# Stepwise mutation of a nanobody against a putative ribosomal subunit interface protein

Target, a putative ribosomal subunit interface protein from Sutterellaceae: MAQALQVTFHGISRSEAVEQAIQKELNDLSKFDRNLGPCHATITQEGHQTMGAYTVRVTIVASGSDLVVSRTNNDVMLAIREAFDTLRRSVKDAAEKLRGH

Starting nanobody (both chains numbered sequentially): QVQLVESGGGLVQAGDSLRLSCAASGRTSNLFASGWFRQALGKEREFVAVILLSDGFPYYTDSVKGRFTISRDNAKNTVYLQMNSLKPEDTAVYYCARTTPDDGYVRVSPENFDYWGQGTQVTVSS

Folding the sequences together gives this model.
């Protein structure tokens, strides 16, 4: 089942490649939680005074509660990967806790 | 060890504003997120707002979006909740909470916060 995804860009133009990368990560996340809520991702690029870094912020309901993640990297694709690595760890930890680990 | 002290609660009328403060002291260098929760009489403690201390990113429960603003003052080690357009259903004890997450995320359920204040009462009369 396709997971609802909304991607918002601030300080950077919309990029189909970024949206596709986030969608792929969300699809992979859904393998660990069949009850994911809607995902909102915000991509922000800081101006020259802040080193031009990209911040990826993701909010999603997973494992019965809201998760909030923020990752910053000079490489937007790496920031996306790091954000979803974090989400995957959170979802896996919640599943292990339910099984009595 | 972190100590949290809330202030700014009180009795106000519907439509009024209040600003809550949460001052942190002690070993605060590894705190990741600060949040506000509230508990109305006879109800469970519920999430209101959270701010990530690293970049100031805020997240709100739906019923307060557009009315409440969470913010921080790094110099004072203090987090604020500006509550505008208050309604009687906002009446509750408001608790400040903070956490040190393992990997840069916060799950906005009370059990995931490590430190709590004693609470401040907000009462909104119609």
């Amino acid at each position: 089942m396709a997971q609802a995804l909304q991607v918002t860009f601030h300080g950077i133009s919309r990029s189909e490649a970024v949206e596709q990368a986030i969608q792929k990560e969300l699809n992979d996340l859904s393998k660990f939680d069949r009850n994911l809520g809607p995902c909102h991702a915000t991509i922000t690029q800081e101006g020259h005074q802040t080193m031009g870094a990209y911040t990826v912020r993701v909010t999603i309901v997973a494992s019965g509660s809201d998760l909030v993640v923020s990752r910053t990297n000079n490489d937007v694709m790496l920031a996306i990967r790091e954000a979803f690595d974090t989400l995957r760890r959170s979802v896996k930890d919640a599943a292990e806790k339910l099984r009595g680990h | 060890q972190v100590q949290l002290v809330e202030s700014g609660g009180g009795l106000v009328q519907a439509g009024d504003s209040l600003r809550l403060s949460c001052a942190a002291s002690g070993r605060t260098s590894n705190l990741f997120a600060s949040g506000w929760f509230r508990q109305a009489l006879g109800k469970e403690r519920e999430f209101v707002a959270v701010i990530l201390l690293s970049d100031g990113f805020p997240y709100y429960t739906d019923s307060v979006k557009g009315r409440f603003t969470i913010s921080r003052d790094n110099a004072k080690n203090t987090v604020y909740l500006q509550m505008n357009s208050l309604k009687p259903e906002d009446t509750a004890v408001y608790y400040c909470a903070r956490t040190t997450p393992d990997d840069g995320y916060v799950r906005v359920s009370p059990e995931n916060f490590d430190y709590w204040g004693q609470g401040t009462q907000v009462t909104v009369s119609s």

All structures and changes in binding described here were predicted, not measured.

## Step 1: Asp55→Gly/Phe57→Glu/Gly104→Pro

In the binder's CDR2, Asp55 formed a salt bridge with target Arg57, and Phe57 packed against target Arg57, Thr59 and Val68. Gly104 in CDR3 grazed the target's Val68–Ser70 strand. With these mutations, predicted recognition deteriorated sharply, and no reliable complex emerged. Losing the charge pair, the aromatic packing or the glycine's flexibility could each have been responsible.

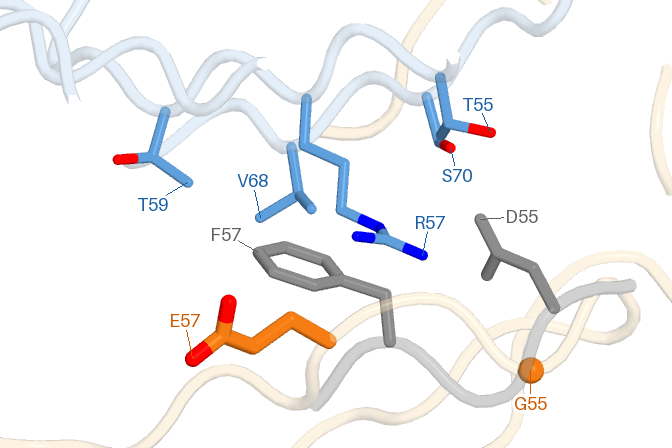
Asp55→Gly/Phe57→Glu laid onto the parent's pose near target Arg57, Thr59 and Val68, with old side chains gray, new ones orange and target residues blue. Each close-up shows one of several predicted models, with close polar atoms joined by dashes; the discussion ignores those that don't recur across predictions.

## Step 2: Asp103→Tyr

CDR3's Asp103 made a salt bridge with target Arg89 and a backbone hydrogen bond to target Arg71. Tyrosine likely made the binder neither tighter nor looser in the model, and was not kept. It only brushed target Arg71 and Thr86, suggesting that the salt bridge was dispensable.

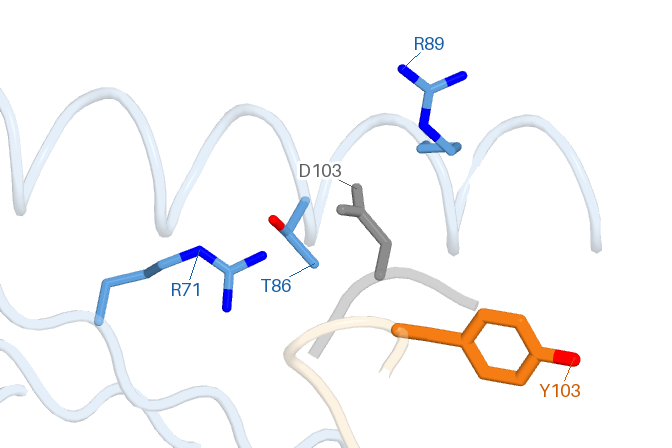
Asp103→Tyr beside target Arg71, Thr86 and Arg89.

## Step 3: Val108→Thr/Ser109→Asn

In CDR3, Val108 packed on target Asp66 and paired with its backbone, while Ser109 hardly reached target Ser65. Swapping in both mutations gave a stronger predicted binder, which became the parent.

Thr108 kept valine's contacts and added a hydrogen bond to the backbone of target Asp66, and Asn109 packed against target Ser65. Threonine offers valine's shape plus a hydroxyl, which plausibly suited this polar loop, although neither mutation was tested alone.

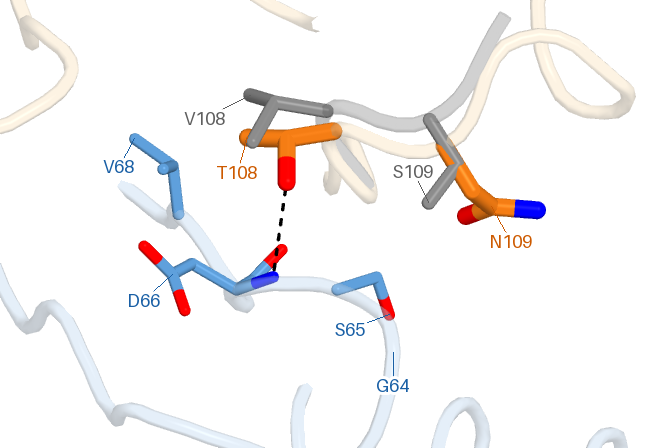
Val108→Thr/Ser109→Asn at target Ser65 and Asp66.

## Step 4: Phe32→Tyr/Asp103→Asn/Arg107→Asn

Phe32 in CDR1 had no steady contact. Asp103 paired with target Arg89 but now also lay near the like-charged target Asp93. CDR3's Arg107 packed on target Leu67 and hydrogen-bonded to target Ser65 and Ser90. The variant kept its predicted affinity, and the parent stayed.

Asn103 lost the salt bridge and the repulsion together, which may have balanced out. Asn107 still reached target Ser65 and Leu67, though not Ser90, and Tyr32 merely grazed the target.

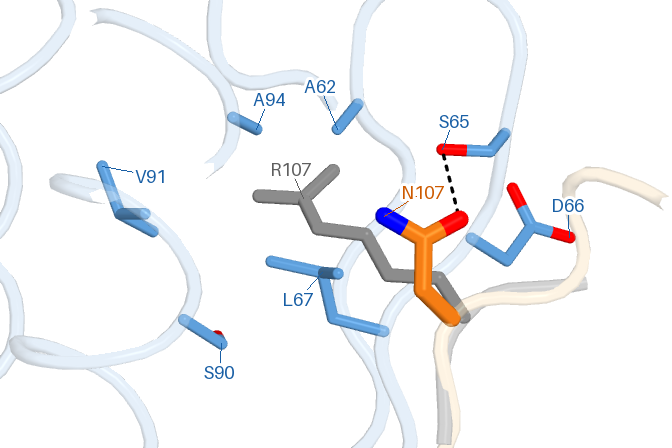
Arg107→Asn among target Ser65, Leu67 and Ser90.

## Step 5: Gly104→Thr

The binder's Gly104 lightly touched target Val69 and Thr86. Once threonine was introduced, the binder became weaker in the prediction, and the mutation was dropped. Thr104 packed on target Arg71, but neighboring Asp103 lost its backbone hydrogen bond to target Arg89. A branched side chain probably disturbed a loop shape that glycine adopted easily.

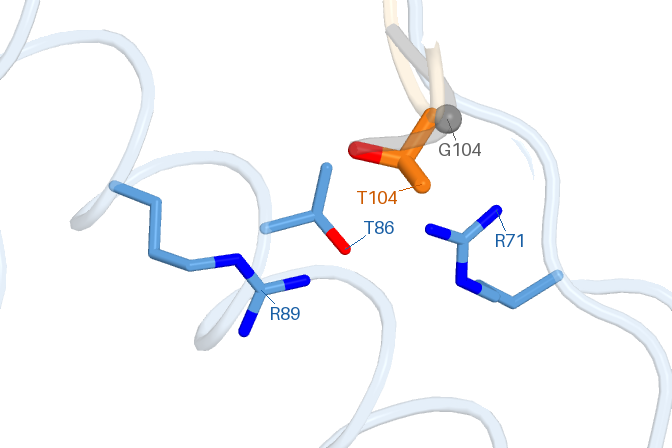
Gly104→Thr near target Arg71, Thr86 and Arg89.

## Step 6: Phe32→Tyr

Here the binder's Phe32, which lacked a lasting contact, was mutated alone. The variant was predicted to be affinity-preserving and was not adopted. Tyr32 only skimmed target Ser70, so its hydroxyl apparently found no useful partner.

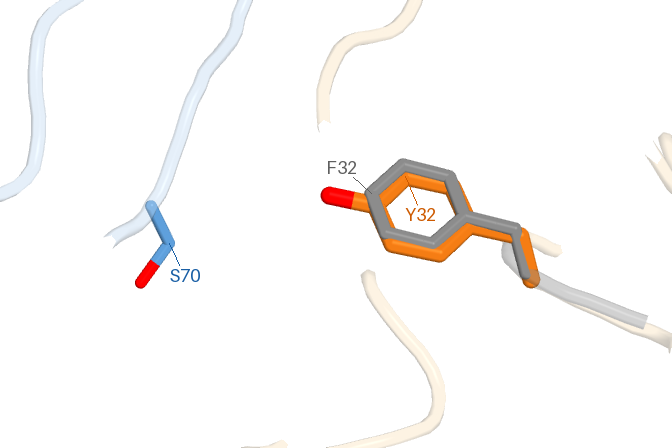
Phe32→Tyr near target Ser70.

## Step 7: Phe32→Tyr/Tyr105→Leu/Arg107→Asn

CDR3's Tyr105 packed on Thr86 and Ser90 of the target's helix, Arg107 touched target Ser65, Leu67 and Ser90, and Phe32 stood clear. With all three mutated, predicted recognition continued essentially unaltered, so the parent remained.

Leu105 packed on target Leu87, while Asn107 again held target Ser65 and Leu67. Neither the ring at 105 nor the charge at 107 seemed essential.

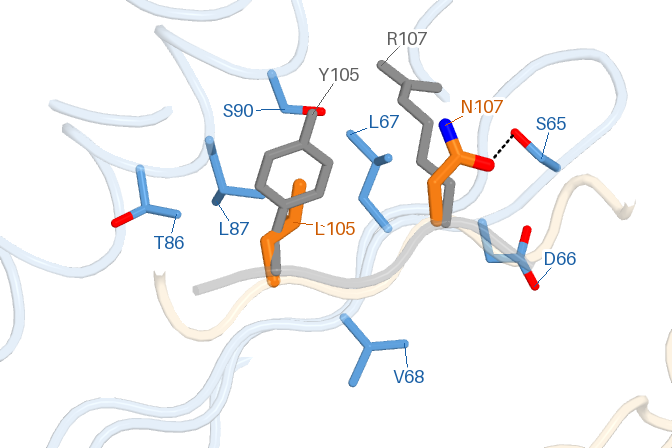
Tyr105→Leu/Arg107→Asn near target Ser65, Leu67, Leu87 and Ser90.

## Step 8: Leu52→Asp/Asp103→Asn/Tyr105→Leu

CDR2's Leu52 packed on target Val68 and Ser70, Asp103 sat between target Arg89 and Asp93, and Tyr105 rested on the target's helix. Together the mutations likely made a tighter binder, according to the model, and all were carried forward.

Asp52 had no steady contact, and Asn103 made a backbone hydrogen bond to target Arg71. Leu105 packed on target Leu67, Val69 and Thr86, a largely nonpolar patch where strand meets helix. The binder's Gly104 gained a backbone-to-backbone hydrogen bond with target Ser70. CDR3 may have settled closer along the strand, but no single mutation could be credited: Asn103 and Leu105 had each appeared earlier in neutral combinations.

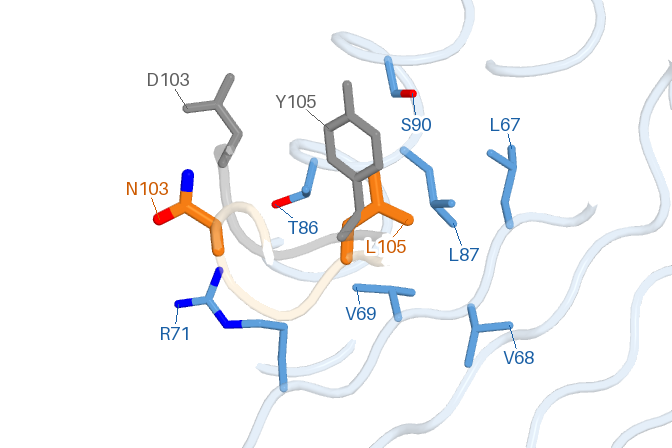
Asp103→Asn/Tyr105→Leu near target Leu67, Val69, Arg71 and Thr86.

## Step 9: Asp55→Ser/Gly104→Leu

The binder's Asp55 formed a salt bridge with target Arg57, and Gly104 now paired with the backbone of target Ser70. Swapping in serine and leucine left a far weaker predicted binder, with no dependable pose, and it was discarded. Leucine may have crowded the backbone pairing, consistent with step 5, though the Asp55 mutation could have contributed.

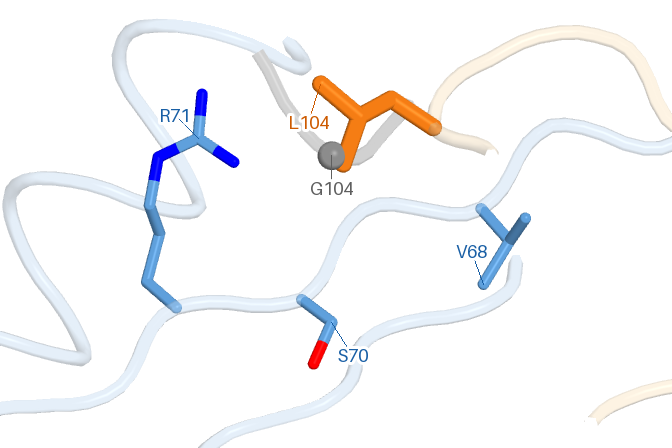
Gly104→Leu beside target Val68, Ser70 and Arg71.

## Step 10: Asn109→Gly

The binder's Asn109 packed on target Ser65 and hydrogen-bonded to it. The glycine variant gained predicted affinity and became the parent.

Gly109 bonded to target Ser65 through its backbone. Elsewhere in CDR3, Asp102 gained a salt bridge with target Arg89, and Leu105 added packing on target Val68. Glycine's flexibility probably let the loop seat better, outweighing the lost side-chain contact.

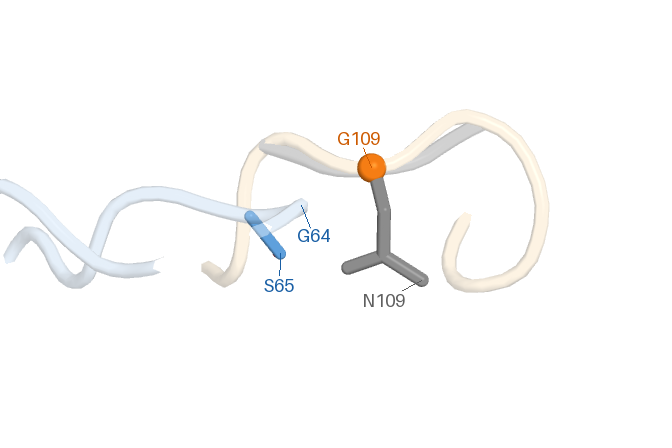
Asn109→Gly next to target Gly64 and Ser65.

## Step 11: Asp52→Phe

The binder's Asp52 had no persistent contact with the target. Once phenylalanine was introduced, predicted binding became much weaker, and the parent was retained.

Phe52 packed on target Val68, Val69 and Ser70, but Leu105 lost target Leu67 and Val68, and Asp102 lost its salt bridge. The ring seemingly competed with CDR3 for the same strand, so its new contacts displaced more useful ones.

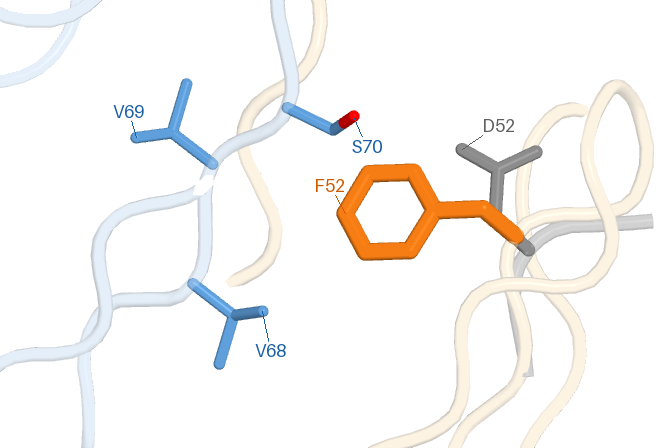
Asp52→Phe against target Val68, Val69 and Ser70.

## Step 12: Gly104→Asn/Arg107→Val

The binder's Gly104 paired with target Ser70, while Arg107 packed on target Leu67 and hydrogen-bonded to target Ser90. This variant was predicted to be strongly affinity-lowering and was set aside without a credible pose. Valine cannot make arginine's side-chain hydrogen bonds, but a side chain at 104 might have been enough to explain the loss.

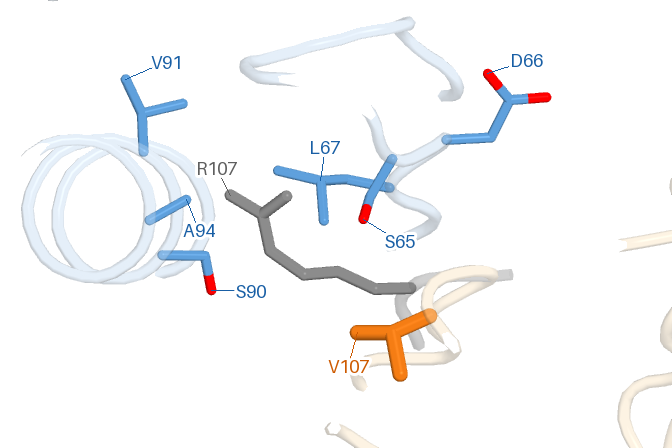
Arg107→Val near target Leu67 and Ser90.

## Step 13: Tyr59→Ile/Val106→Ala

CDR2's Tyr59 packed on target Thr59, Asp66 and Val68 and hydrogen-bonded to that aspartate. CDR3's Val106 paired with the backbone of target Val68. With both mutated, predicted recognition deteriorated severely, leaving no trustworthy complex, and neither was kept. Isoleucine lacks tyrosine's ring and hydroxyl, and alanine favors strand geometry less than valine, so either could have mattered.

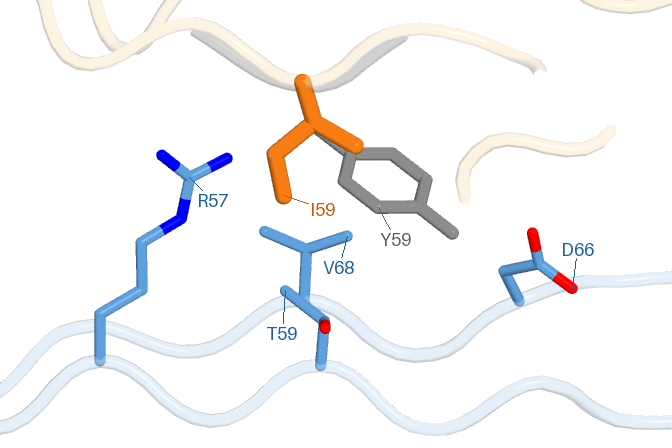
Tyr59→Ile laid onto the parent's pose at target Thr59, Asp66 and Val68.

## Step 14: Tyr59→Gly

This mutation alone removed the binder side chain that covered target Thr59, Asp66 and Val68. It likely made a far looser binder, for which no convincing pose was computed, and it was rejected. Tyr59 therefore appeared to be an anchor, combining broad packing with a hydrogen bond.

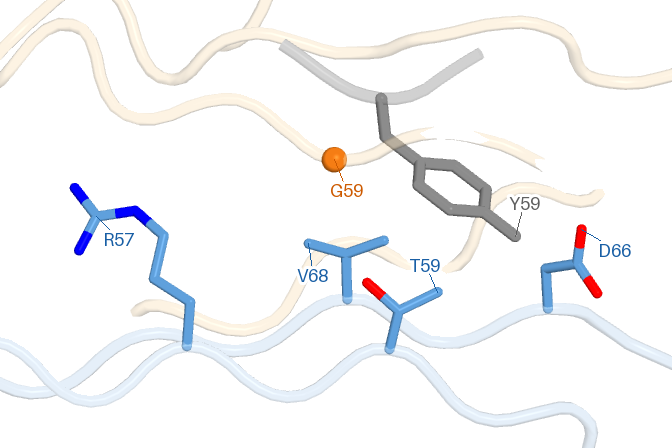
Tyr59→Gly near target Thr59, Asp66 and Val68.

## Step 15: Pro58→Ala/Val106→Asp/Thr108→Val

The backbone of CDR2's Pro58 hydrogen-bonded to target Arg57. Val106 paired with target Val68, and Thr108 bonded to target Ser65 and Asp66. Swapping in all three left a much weaker predicted binder with no settled pose, so the parent stood. Possible causes included a floppier CDR2, a charge beside the nonpolar target Val68, and the missing hydroxyl at 108.

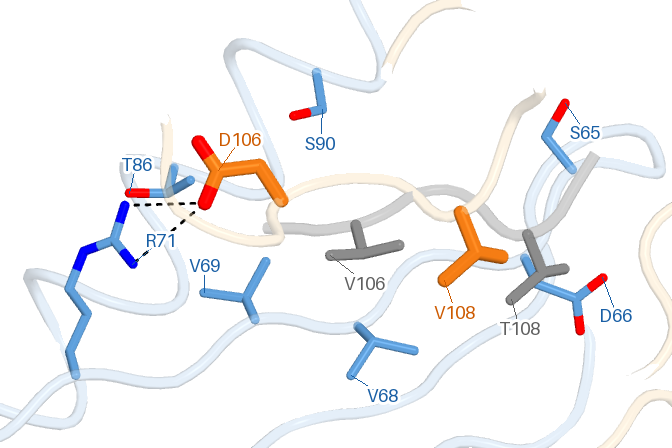
Val106→Asp/Thr108→Val near target Ser65, Asp66 and Val68.

## Step 16: Pro58→Asp/Arg107→Leu/Gly109→Gln

The binder's Pro58 and Gly109 made backbone hydrogen bonds to target Arg57 and Ser65, respectively, and Arg107 spanned target Leu67 and Ser90. The variant lost much of its predicted affinity and was not kept.

The pose shifted. Leu107 paired with target Val68, formerly Val106's partner, Gln109 bonded to target Ser90, and Asp58 had no steady contact. CDR3 seemed to have slipped along the strand, and new contacts elsewhere did not compensate.

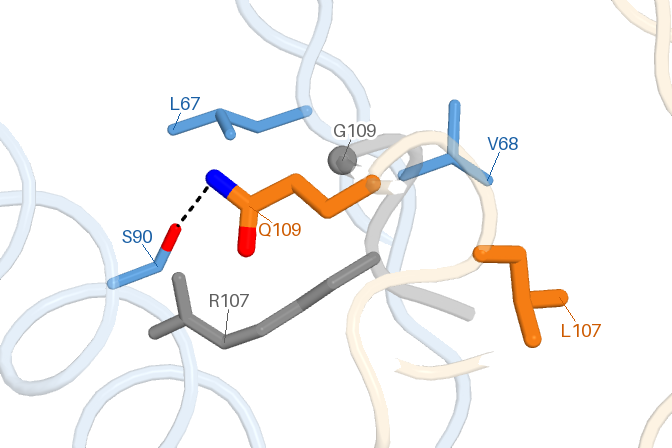
Arg107→Leu/Gly109→Gln near target Leu67, Val68 and Ser90, with the parent laid onto the new pose.

## Step 17: Pro58→Thr/Asn103→Phe/Leu105→Ile

The binder's Pro58 bonded to target Arg57, Asn103 only grazed the strand and helix, and Leu105 packed on target Leu67, Val68, Val69 and Thr86. Once these mutations were introduced, the modelled binder became far weaker, and they were dropped.

Thr58 scarcely touched target Arg57. Phe103 packed on target Arg89, Ser90 and Asp93, and Ile105 on target Leu67, Val69, Leu87 and Ser90. Gly104 lost its backbone pairing and Asp102 its salt bridge, so extra helix contact may have drawn CDR3 off the strand.

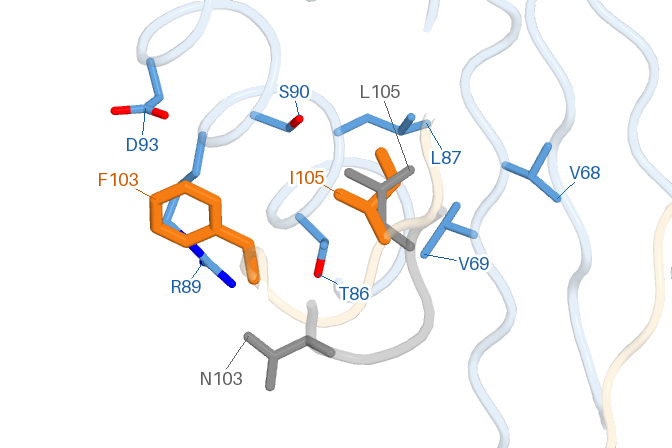
Asn103→Phe/Leu105→Ile near target Val69, Leu87, Arg89, Ser90 and Asp93.

## Step 18: Pro58→Leu/Gly104→Asp/Asn112→Arg

The binder's Pro58 and Gly104 made backbone hydrogen bonds to target Arg57 and Ser70, respectively, while CDR3's Asn112 brushed target Ser65. The variant was predicted to be severely affinity-lowering, gave no reliable pose and was discarded. Replacing Gly104 was again a plausible cause, though inseparable from the other mutations.

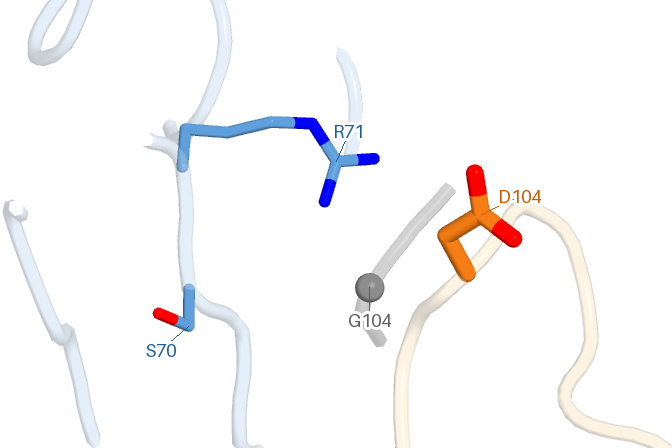
Gly104→Asp beside target Ser70 and Arg71.

## Step 19: Asp55→Asn

In this parent, the binder's Asp55 no longer paired with target Arg57 and only grazed target Ser70. With asparagine there, predicted recognition continued about unaltered, and the parent stayed. Asn55 hydrogen-bonded to target Ser70 while Asp102 lost its salt bridge, suggesting either an even trade or two minor contacts.

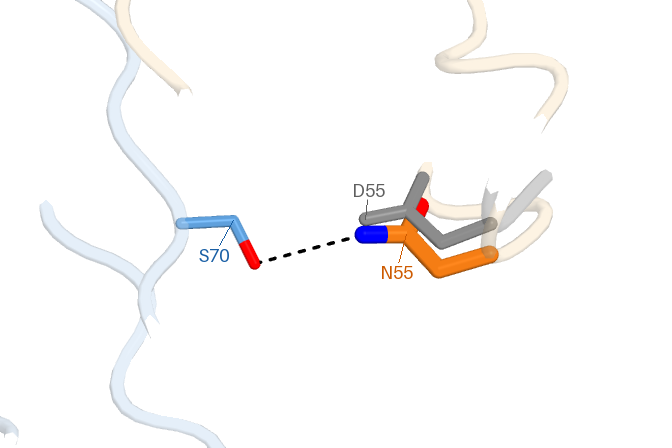
Asp55→Asn near target Ser70.

## The final design and what the target favors

The best design came from step 10. It carried Leu52→Asp/Asp103→Asn/Tyr105→Leu/Val108→Thr/Ser109→Gly and was predicted to bind far better than the start, with a confidently modelled interface.

Final sequence: QVQLVESGGGLVQAGDSLRLSCAASGRTSNLFASGWFRQALGKEREFVAVIDLSDGFPYYTDSVKGRFTISRDNAKNTVYLQMNSLKPEDTAVYYCARTTPDNGLVRTGPENFDYWGQGTQVTVSS

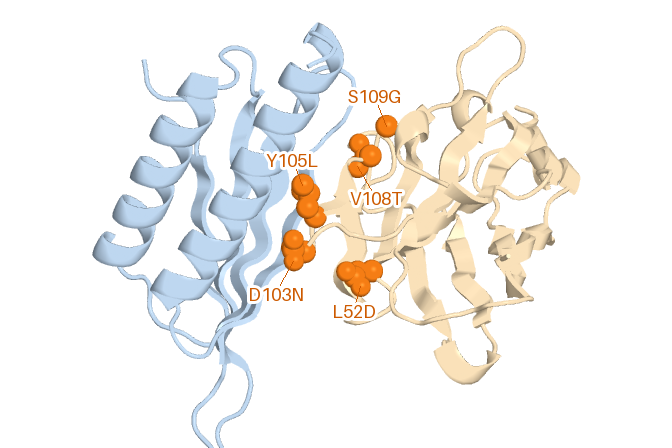
The final complex, with the target pale blue, the binder pale orange and side chains that differ from the start as orange spheres.

The predictions favored a CDR3 running along the target's Ser65–Ser70 segment, with binder Gly104, Val106 and Thr108 pairing backbone to backbone with target Ser70, Val68 and Asp66. Glycine was preferred at binder positions 104 and 109, where flexibility seemed worth more than a side chain. The best design also placed leucine at 105 against the nonpolar patch between strand and helix, and a small hydroxyl-bearing residue at 108. Arg107 reached target Leu67 and Ser90, although polar asparagine was tolerated there in earlier combinations.

In CDR2, the predictions favored Tyr59, with its ring over target Thr59 and Val68 and its hydrogen bond to target Asp66. Pro58 looked safest left alone, though it was never mutated singly. Salt bridges to target Arg89 appeared optional. The clearest things to avoid were a side chain at binder position 104, removal of the one at 59, and a bulky ring at 52. Added packing brought no predicted benefit when it loosened CDR3's hold on the strand.